# Editing an antibody against a bacterial phasin

Our target was a phasin from the Hyphomicrobiales, a member of the protein family that coats polymer storage granules in bacteria. The site was a helical surface, where acidic and basic side chains lay among hydrophobic ones. No binding measurements enter this story; every structure and every effect was computed.

Target sequence: MADKTAFEIPEPMRTFADKSVDQAKKAFDDFMTATVKAIDKAETSAKSLQSGTQDLNRQAIGFVEENVAATFEFAQKLVRAKTIEEFGELQKEFLAKQAEAVRGQSQNLTEMMGRVASDAATKAKG

Starting antibody Fv: VH: QVQLVQSGAEVKKPGASVKVSCKASGYVSYLAYFHWVRQAPGQGLEWMGWISYGLGKTNFAQIFQGRVTLTRDTSISTAYMDLNRLKSDDTAVYYCARDSPKYSSRSYLRLAVWGAGTTVTVSS VL: DIQMTQSPSSLSASVGDRVTITCQASQDISDYLNWYQQQPGKAPKLLIYDASKLQTGVPSRFSGSGSGTDFTFTISSLQPEDIGTYYCQQSGDPLTFGGGTKLEIK

Backbone model:
Amino acid sequence: MADKTAFEIPEPMRTFADKSVDQAKKAFDDFMTATVKAIDKAETSAKSLQSGTQDLNRQAIGFVEENVAATFEFAQKLVRAKTIEEFGELQKEFLAKQAEAVRGQSQNLTEMMGRVASDAATKAKG
Amino acid sequence: QVQLVQSGAEVKKPGASVKVSCKASGYVSYLAYFHWVRQAPGQGLEWMGWISYGLGKTNFAQIFQGRVTLTRDTSISTAYMDLNRLKSDDTAVYYCARDSPKYSSRSYLRLAVWGAGTTVTVSS
Amino acid sequence: DIQMTQSPSSLSASVGDRVTITCQASQDISDYLNWYQQQPGKAPKLLIYDASKLQTGVPSRFSGSGSGTDFTFTISSLQPEDIGTYYCQQSGDPLTFGGGTKLEIK
Repeated sequence: MADKTAFEIPEPMRTFADKSVDQAKKAFDDFMTATVKAIDKAETSAKSLQSGTQDLNRQAIGFVEENVAATFEFAQKLVRAKTIEEFGELQKEFLAKQAEAVRGQSQNLTEMMGRVASDAATKAKG
Repeated sequence: QVQLVQSGAEVKKPGASVKVSCKASGYVSYLAYFHWVRQAPGQGLEWMGWISYGLGKTNFAQIFQGRVTLTRDTSISTAYMDLNRLKSDDTAVYYCARDSPKYSSRSYLRLAVWGAGTTVTVSS
Repeated sequence: DIQMTQSPSSLSASVGDRVTITCQASQDISDYLNWYQQQPGKAPKLLIYDASKLQTGVPSRFSGSGSGTDFTFTISSLQPEDIGTYYCQQSGDPLTFGGGTKLEIK
């Protein structure tokens, strides 16, 4: 069973990797906070775009957020995995989860794009 | 699979305050909104307000202005509702609810995920 | 605030019956209306959003229609598990609920 533990990663190296993932996650959280603040400010003060376009932008940013959050969760699990079998199972789980997520995201974007086009056509008549 | 786990039942006296927590079981989007809805015994649903998870921006039903405070702690994926100056007619089940996971400018007012409720009893 | 008037306040029906509940808004709300089911002792559950769209996992016997001020919720063939109280909710801000319709099985 020693073969299944792979080579042992030195504890300082695991700690460094774990901290690096945590720092990147914090930077992403700060970026998301700034992004949501910018969206709120633009939507509160602007009469710039149709509401359908604002919805599309919010949905797209939400999907980016979902995908990045899943990637950080995966990275954190990988840093803590101790066997090649664990690495493989985590990879398989992540790919399955992301395939389903992308499918749902595609369906939602297609639906919203149709609404934006329909709303734009209605507005052009008026 | 997101679940909202609420804090336990509370018994309070008139004039006191209560703080109910609502913890999400997984990652909460910075675009998400948490809502609070109460239901007095034998009565309908009454919306109290929302808090934007990413910004902490709030909006309240007019009858709760000045009595309710909504907060959240993003480090533990938890939203809070504080209701002060309690009266006997504040006896109700208090629900937290979350908007749809698929966001639009309108979806934040669509209450797709609900907690099980927290019973608050106000009696002398 | 937009007032929502829900009718009837209660009704009884037999398994297999078609059940219709109506909801009227005090002003034009386009299709910004949601329907919820609350079974006894449970939290509400979203069934229909944007007047006519079925929430994921909700049986197809539930449907909604309408726009503007007049909205209809329909159960095509009532099942025993459909007992509970049904609420409409306009999705403006601030949002408001209808008074509810208590559905009982004969």

I'll mark antibody residues HC for heavy chain or LC for light chain, numbered sequentially along each; residues without a prefix belong to the target.

At the outset, HC Y27, HC S29 and HC Y30 in CDR-H1 gathered around E65, while HC L31 rested on V36 and I61. CDR-H2 reached D40, CDR-H3 met D55 and Q59, and LC D50 paired with R115. At each step, a script edited the best design so far, which I'll call the template.

## 1. HC Y30P and HC S104Y

We began with HC Y30P in CDR-H1 and HC S104Y in CDR-H3, which together were predicted to diminish binding. HC Y30 had lain against D29 and M32, its backbone hydrogen-bonded to E65, and HC S104 had touched D55. The variant could not be placed reliably. Proline lacks a backbone NH and may have broken the link to E65, but either edit could have been responsible.

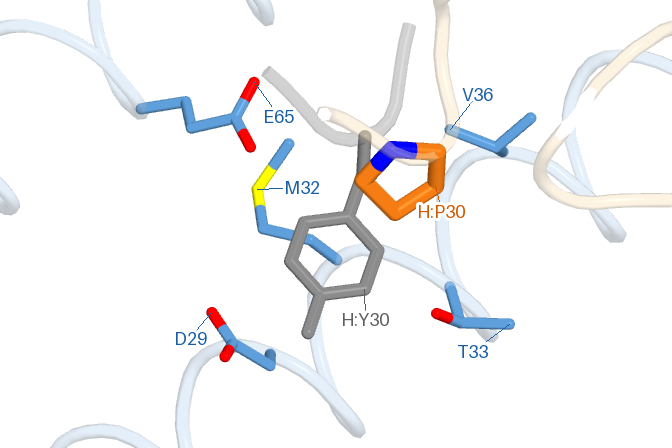
HC Y30P near D29, M32 and E65, with the old side chain gray, the new one orange and target residues blue. Here and below, any dashes link polar atoms that lie close in one sampled model; the text goes by what most predictions agree on, which may be fewer bonds.

## 2. HC S29K

With HC S29K, the design ranked lower than the template. The serine had hydrogen-bonded to E65. You might expect lysine to suit that acid, yet no dependable pose emerged. Perhaps the position needed a short side chain more than a complementary charge.

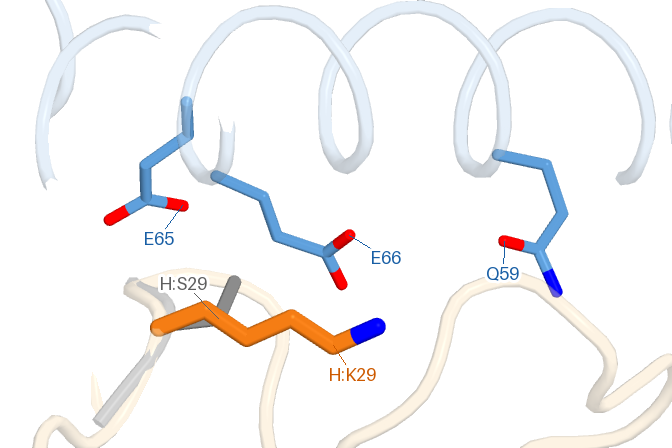
HC S29K with Q59, E65 and E66.

## 3. HC Y30F and HC L55I

Next came HC Y30F and, in CDR-H2, HC L55I, and predicted binding was stronger. HC F30 kept the tyrosine's contacts with D29, M32 and E65, so the hydroxyl appeared dispensable. HC I55, like the leucine, sat against V36, K37 and D40. These unchanged contacts did not explain the gain, and neither edit could be credited alone. Both entered the template.

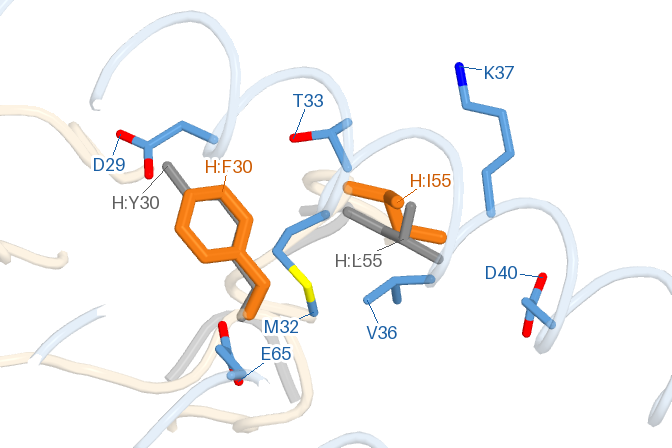
HC Y30F and HC L55I with D29, M32, V36, K37, D40 and E65.

## 4. HC S105R and HC R106Q

The CDR-H3 pair HC S105R and HC R106Q left predicted binding about the same. HC S105 had hydrogen-bonded to D55; the arginine instead formed a salt bridge with D119, close to the similarly charged R115. HC R106 had only grazed D55, and the glutamine found no lasting partner. Gains and losses may have cancelled, and the template stayed.

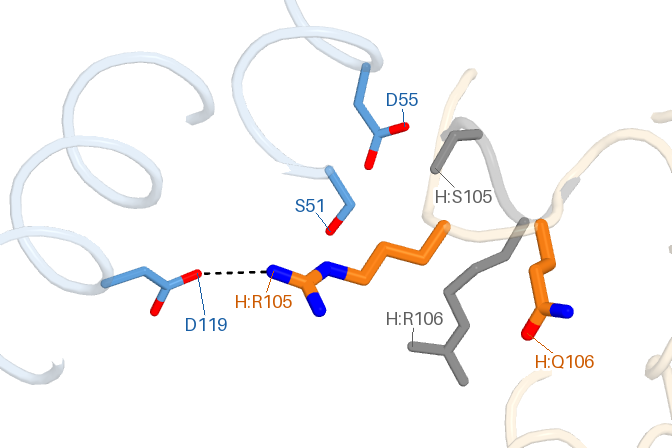
HC S105R and HC R106Q with S51, D55 and D119, the old binder overlaid on the new pose.

## 5. HC F30R

HC F30R ranked roughly level with the template. Like phenylalanine, arginine lay against M32 and kept the backbone bond to E65, but it turned the contact with D29 into a salt bridge. Its long hydrocarbon stem plausibly stood in for the ring. With no clear advantage, the edit was not kept.

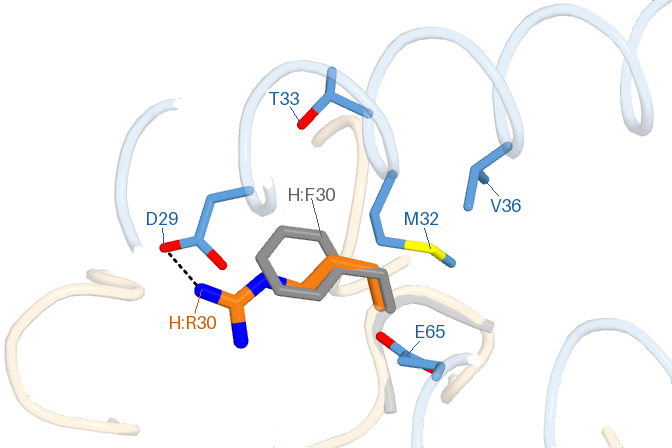
HC F30R beside D29, M32 and E65.

## 6. HC L31F

One position along, HC L31F was expected to reduce affinity sharply. Leucine had nestled against V36 and I61, whereas the phenylalanine variant had no trustworthy pose. Although also hydrophobic, the rigid ring may have been too bulky for that patch.

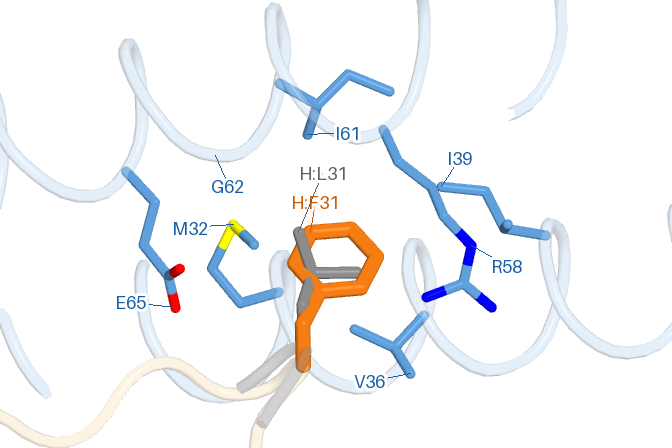
HC L31F among M32, V36, I39 and I61.

## 7. HC F30T

The edit HC F30T was far inferior by the score. It removed the ring that had covered D29 and M32, and the complex became uncertain. Tyrosine, phenylalanine and arginine had all been accommodated here, so threonine was probably too short, or its branching strained the loop.

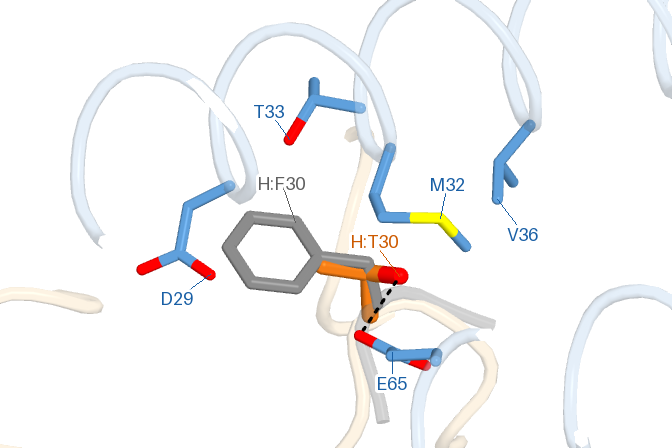
HC F30T with D29, M32 and E65.

## 8. HC L31I

For HC L31I, predicted binding was much weaker. Nothing definite replaced leucine's packing on V36 and I61, because the pose was unreliable. Isoleucine has the same atoms but branches nearer the backbone, which suggested that shape mattered as well as size.

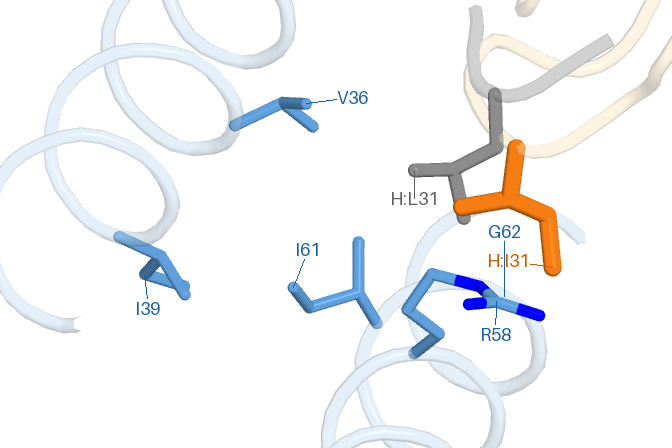
HC L31I near V36, I39 and I61.

## 9. HC V28L and HC S29L

Together, HC V28L and HC S29L ranked far lower. HC V28 had made no consistent target contact, while HC S29 had supplied its hydroxyl to E65. Leucine cannot do that, a plausible reason why no clear pose appeared, although a changed loop shape from HC V28L could also have contributed.

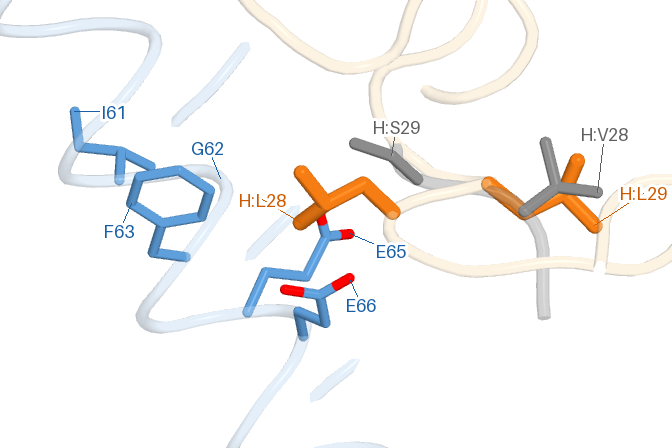
HC V28L and HC S29L with I61, G62, E65 and E66, the variant overlaid on the earlier design's pose.

## 10. HC S29F

On its own, HC S29F was predicted to diminish binding greatly. The hydroxyl that had bonded to E65 was gone, and the antibody's placement was doubtful. Charged, aliphatic and aromatic replacements had now all fared worse, and all were larger than serine, hinting at little room beside E65.

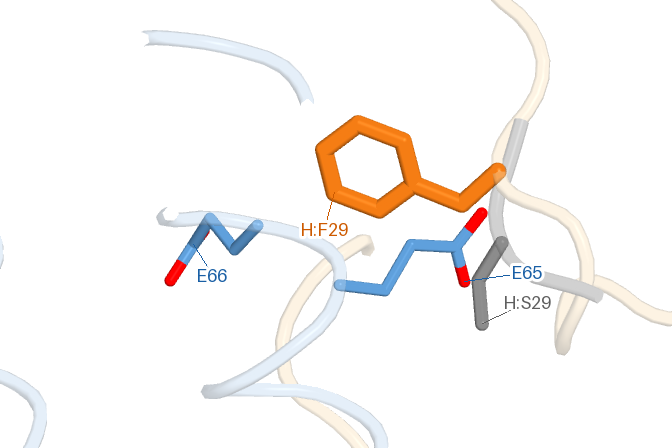
HC S29F next to E65 and E66.

## 11. HC L31R

HC L31R was expected to reduce affinity by a wide margin. It put a charge where leucine had met the nonpolar V36 and I61, and no convincing pose resulted. Burying charge is costly, but since hydrophobic replacements also lost, poor fit was the likelier common thread.

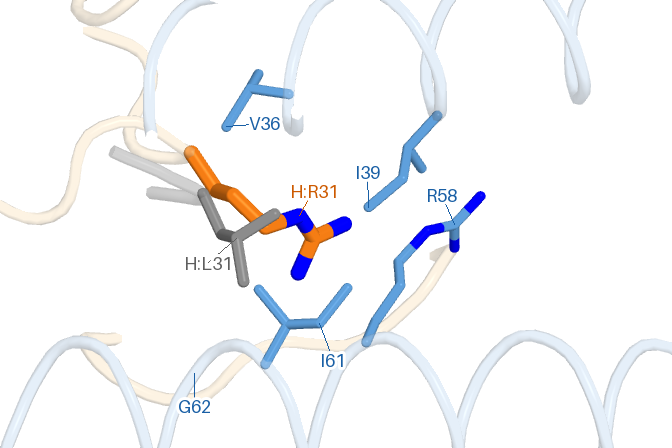
HC L31R with V36, R58 and I61.

## 12. HC S104R

Back in CDR-H3, HC S104R was predicted to boost binding. Serine had touched D55; arginine stretched along R58 and G62 and hydrogen-bonded to Q59. The pose shifted, and HC Y33 gained a hydrogen bond to R58. Glycine leaves a helix surface open, which may have given the long side chain somewhere to lie. This design became the template.

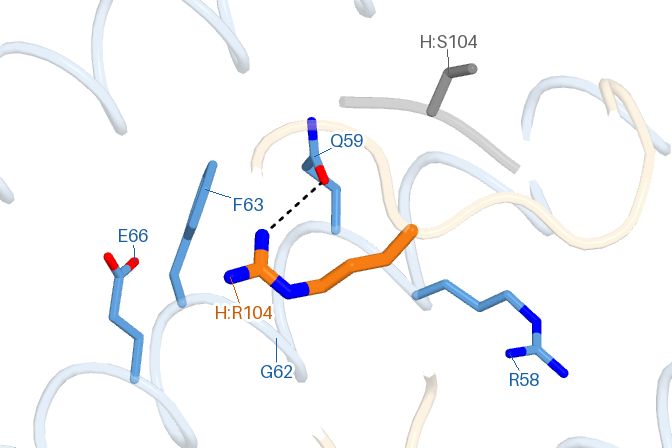
HC S104R with R58, Q59, G62 and E66, the old binder overlaid on the new pose.

## 13. HC F30Y and HC L31V

Combining HC F30Y with HC L31V gave a design far inferior by the score. In the template, HC F30 covered D29 and M32, and HC L31 now touched R58 as well as V36 and I61. The variant's contacts could not be read reliably. Tyrosine had been tolerated at the start, so the shorter valine was the likelier cause, though it was not tested alone.

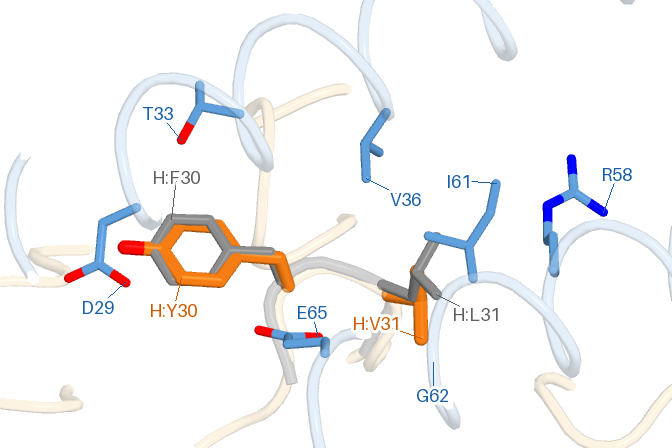
HC F30Y and HC L31V with D29, V36, R58, I61 and E65.

## 14. HC Y27R

With HC Y27R in CDR-H1, predicted binding was much stronger. Tyrosine had hydrogen-bonded to E65 and leaned on E65 and A69. Arginine gave up A69, stayed against E65 and formed salt bridges with both D29 and E65, while HC F30 gained contact with T33. A positive charge spanning these acids probably explained the gain, and the edit was kept.

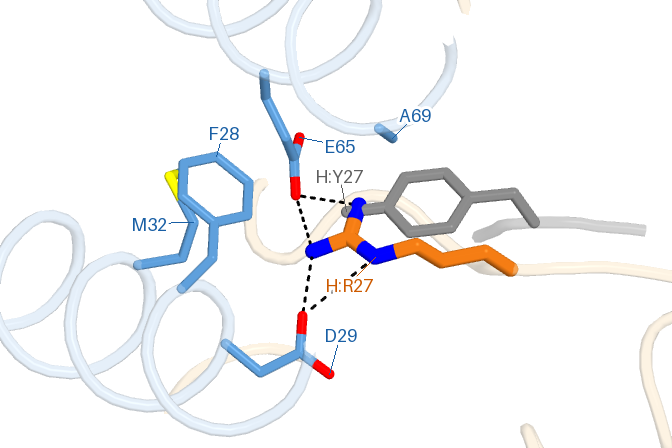
HC Y27R with D29, E65 and A69.

## What this target wants

The best design carried HC Y27R, HC Y30F, HC L55I and HC S104R. It ranked far higher than the start, and its interface was modelled with confidence.

Final sequence: VH: QVQLVQSGAEVKKPGASVKVSCKASGRVSFLAYFHWVRQAPGQGLEWMGWISYGIGKTNFAQIFQGRVTLTRDTSISTAYMDLNRLKSDDTAVYYCARDSPKYRSRSYLRLAVWGAGTTVTVSS VL: DIQMTQSPSSLSASVGDRVTITCQASQDISDYLNWYQQQPGKAPKLLIYDASKLQTGVPSRFSGSGSGTDFTFTISSLQPEDIGTYYCQQSGDPLTFGGGTKLEIK

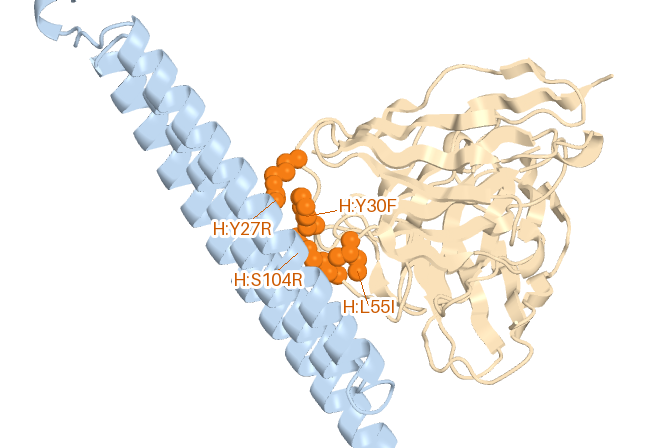
The whole final complex, target pale blue and binder pale orange, with side chains that differ from the start as orange spheres.

So what did the predictions favor? In CDR-H1, they favored arginine at HC 27 to bridge D29 and E65, a small hydrogen-bonding serine at HC 29, and a large side chain at HC 30 to cover M32, with phenylalanine and arginine about equal. At HC 31, leucine outranked every alternative tried against V36 and I61.

In CDR-H2, the best design had hydrophobic isoleucine at HC 55 beside V36, and HC K57 paired with D40. In CDR-H3, the predictions favored arginine at HC 104, which in the final model lay along Q59 and G62 and formed a salt bridge with E66.

They argued against enlarging HC 29, reshaping HC 31, and putting threonine, or possibly proline, at HC 30. Added positive charge was favored only in particular places, where a long side chain seemed able to reach its partners without disturbing the close fit of CDR-H1.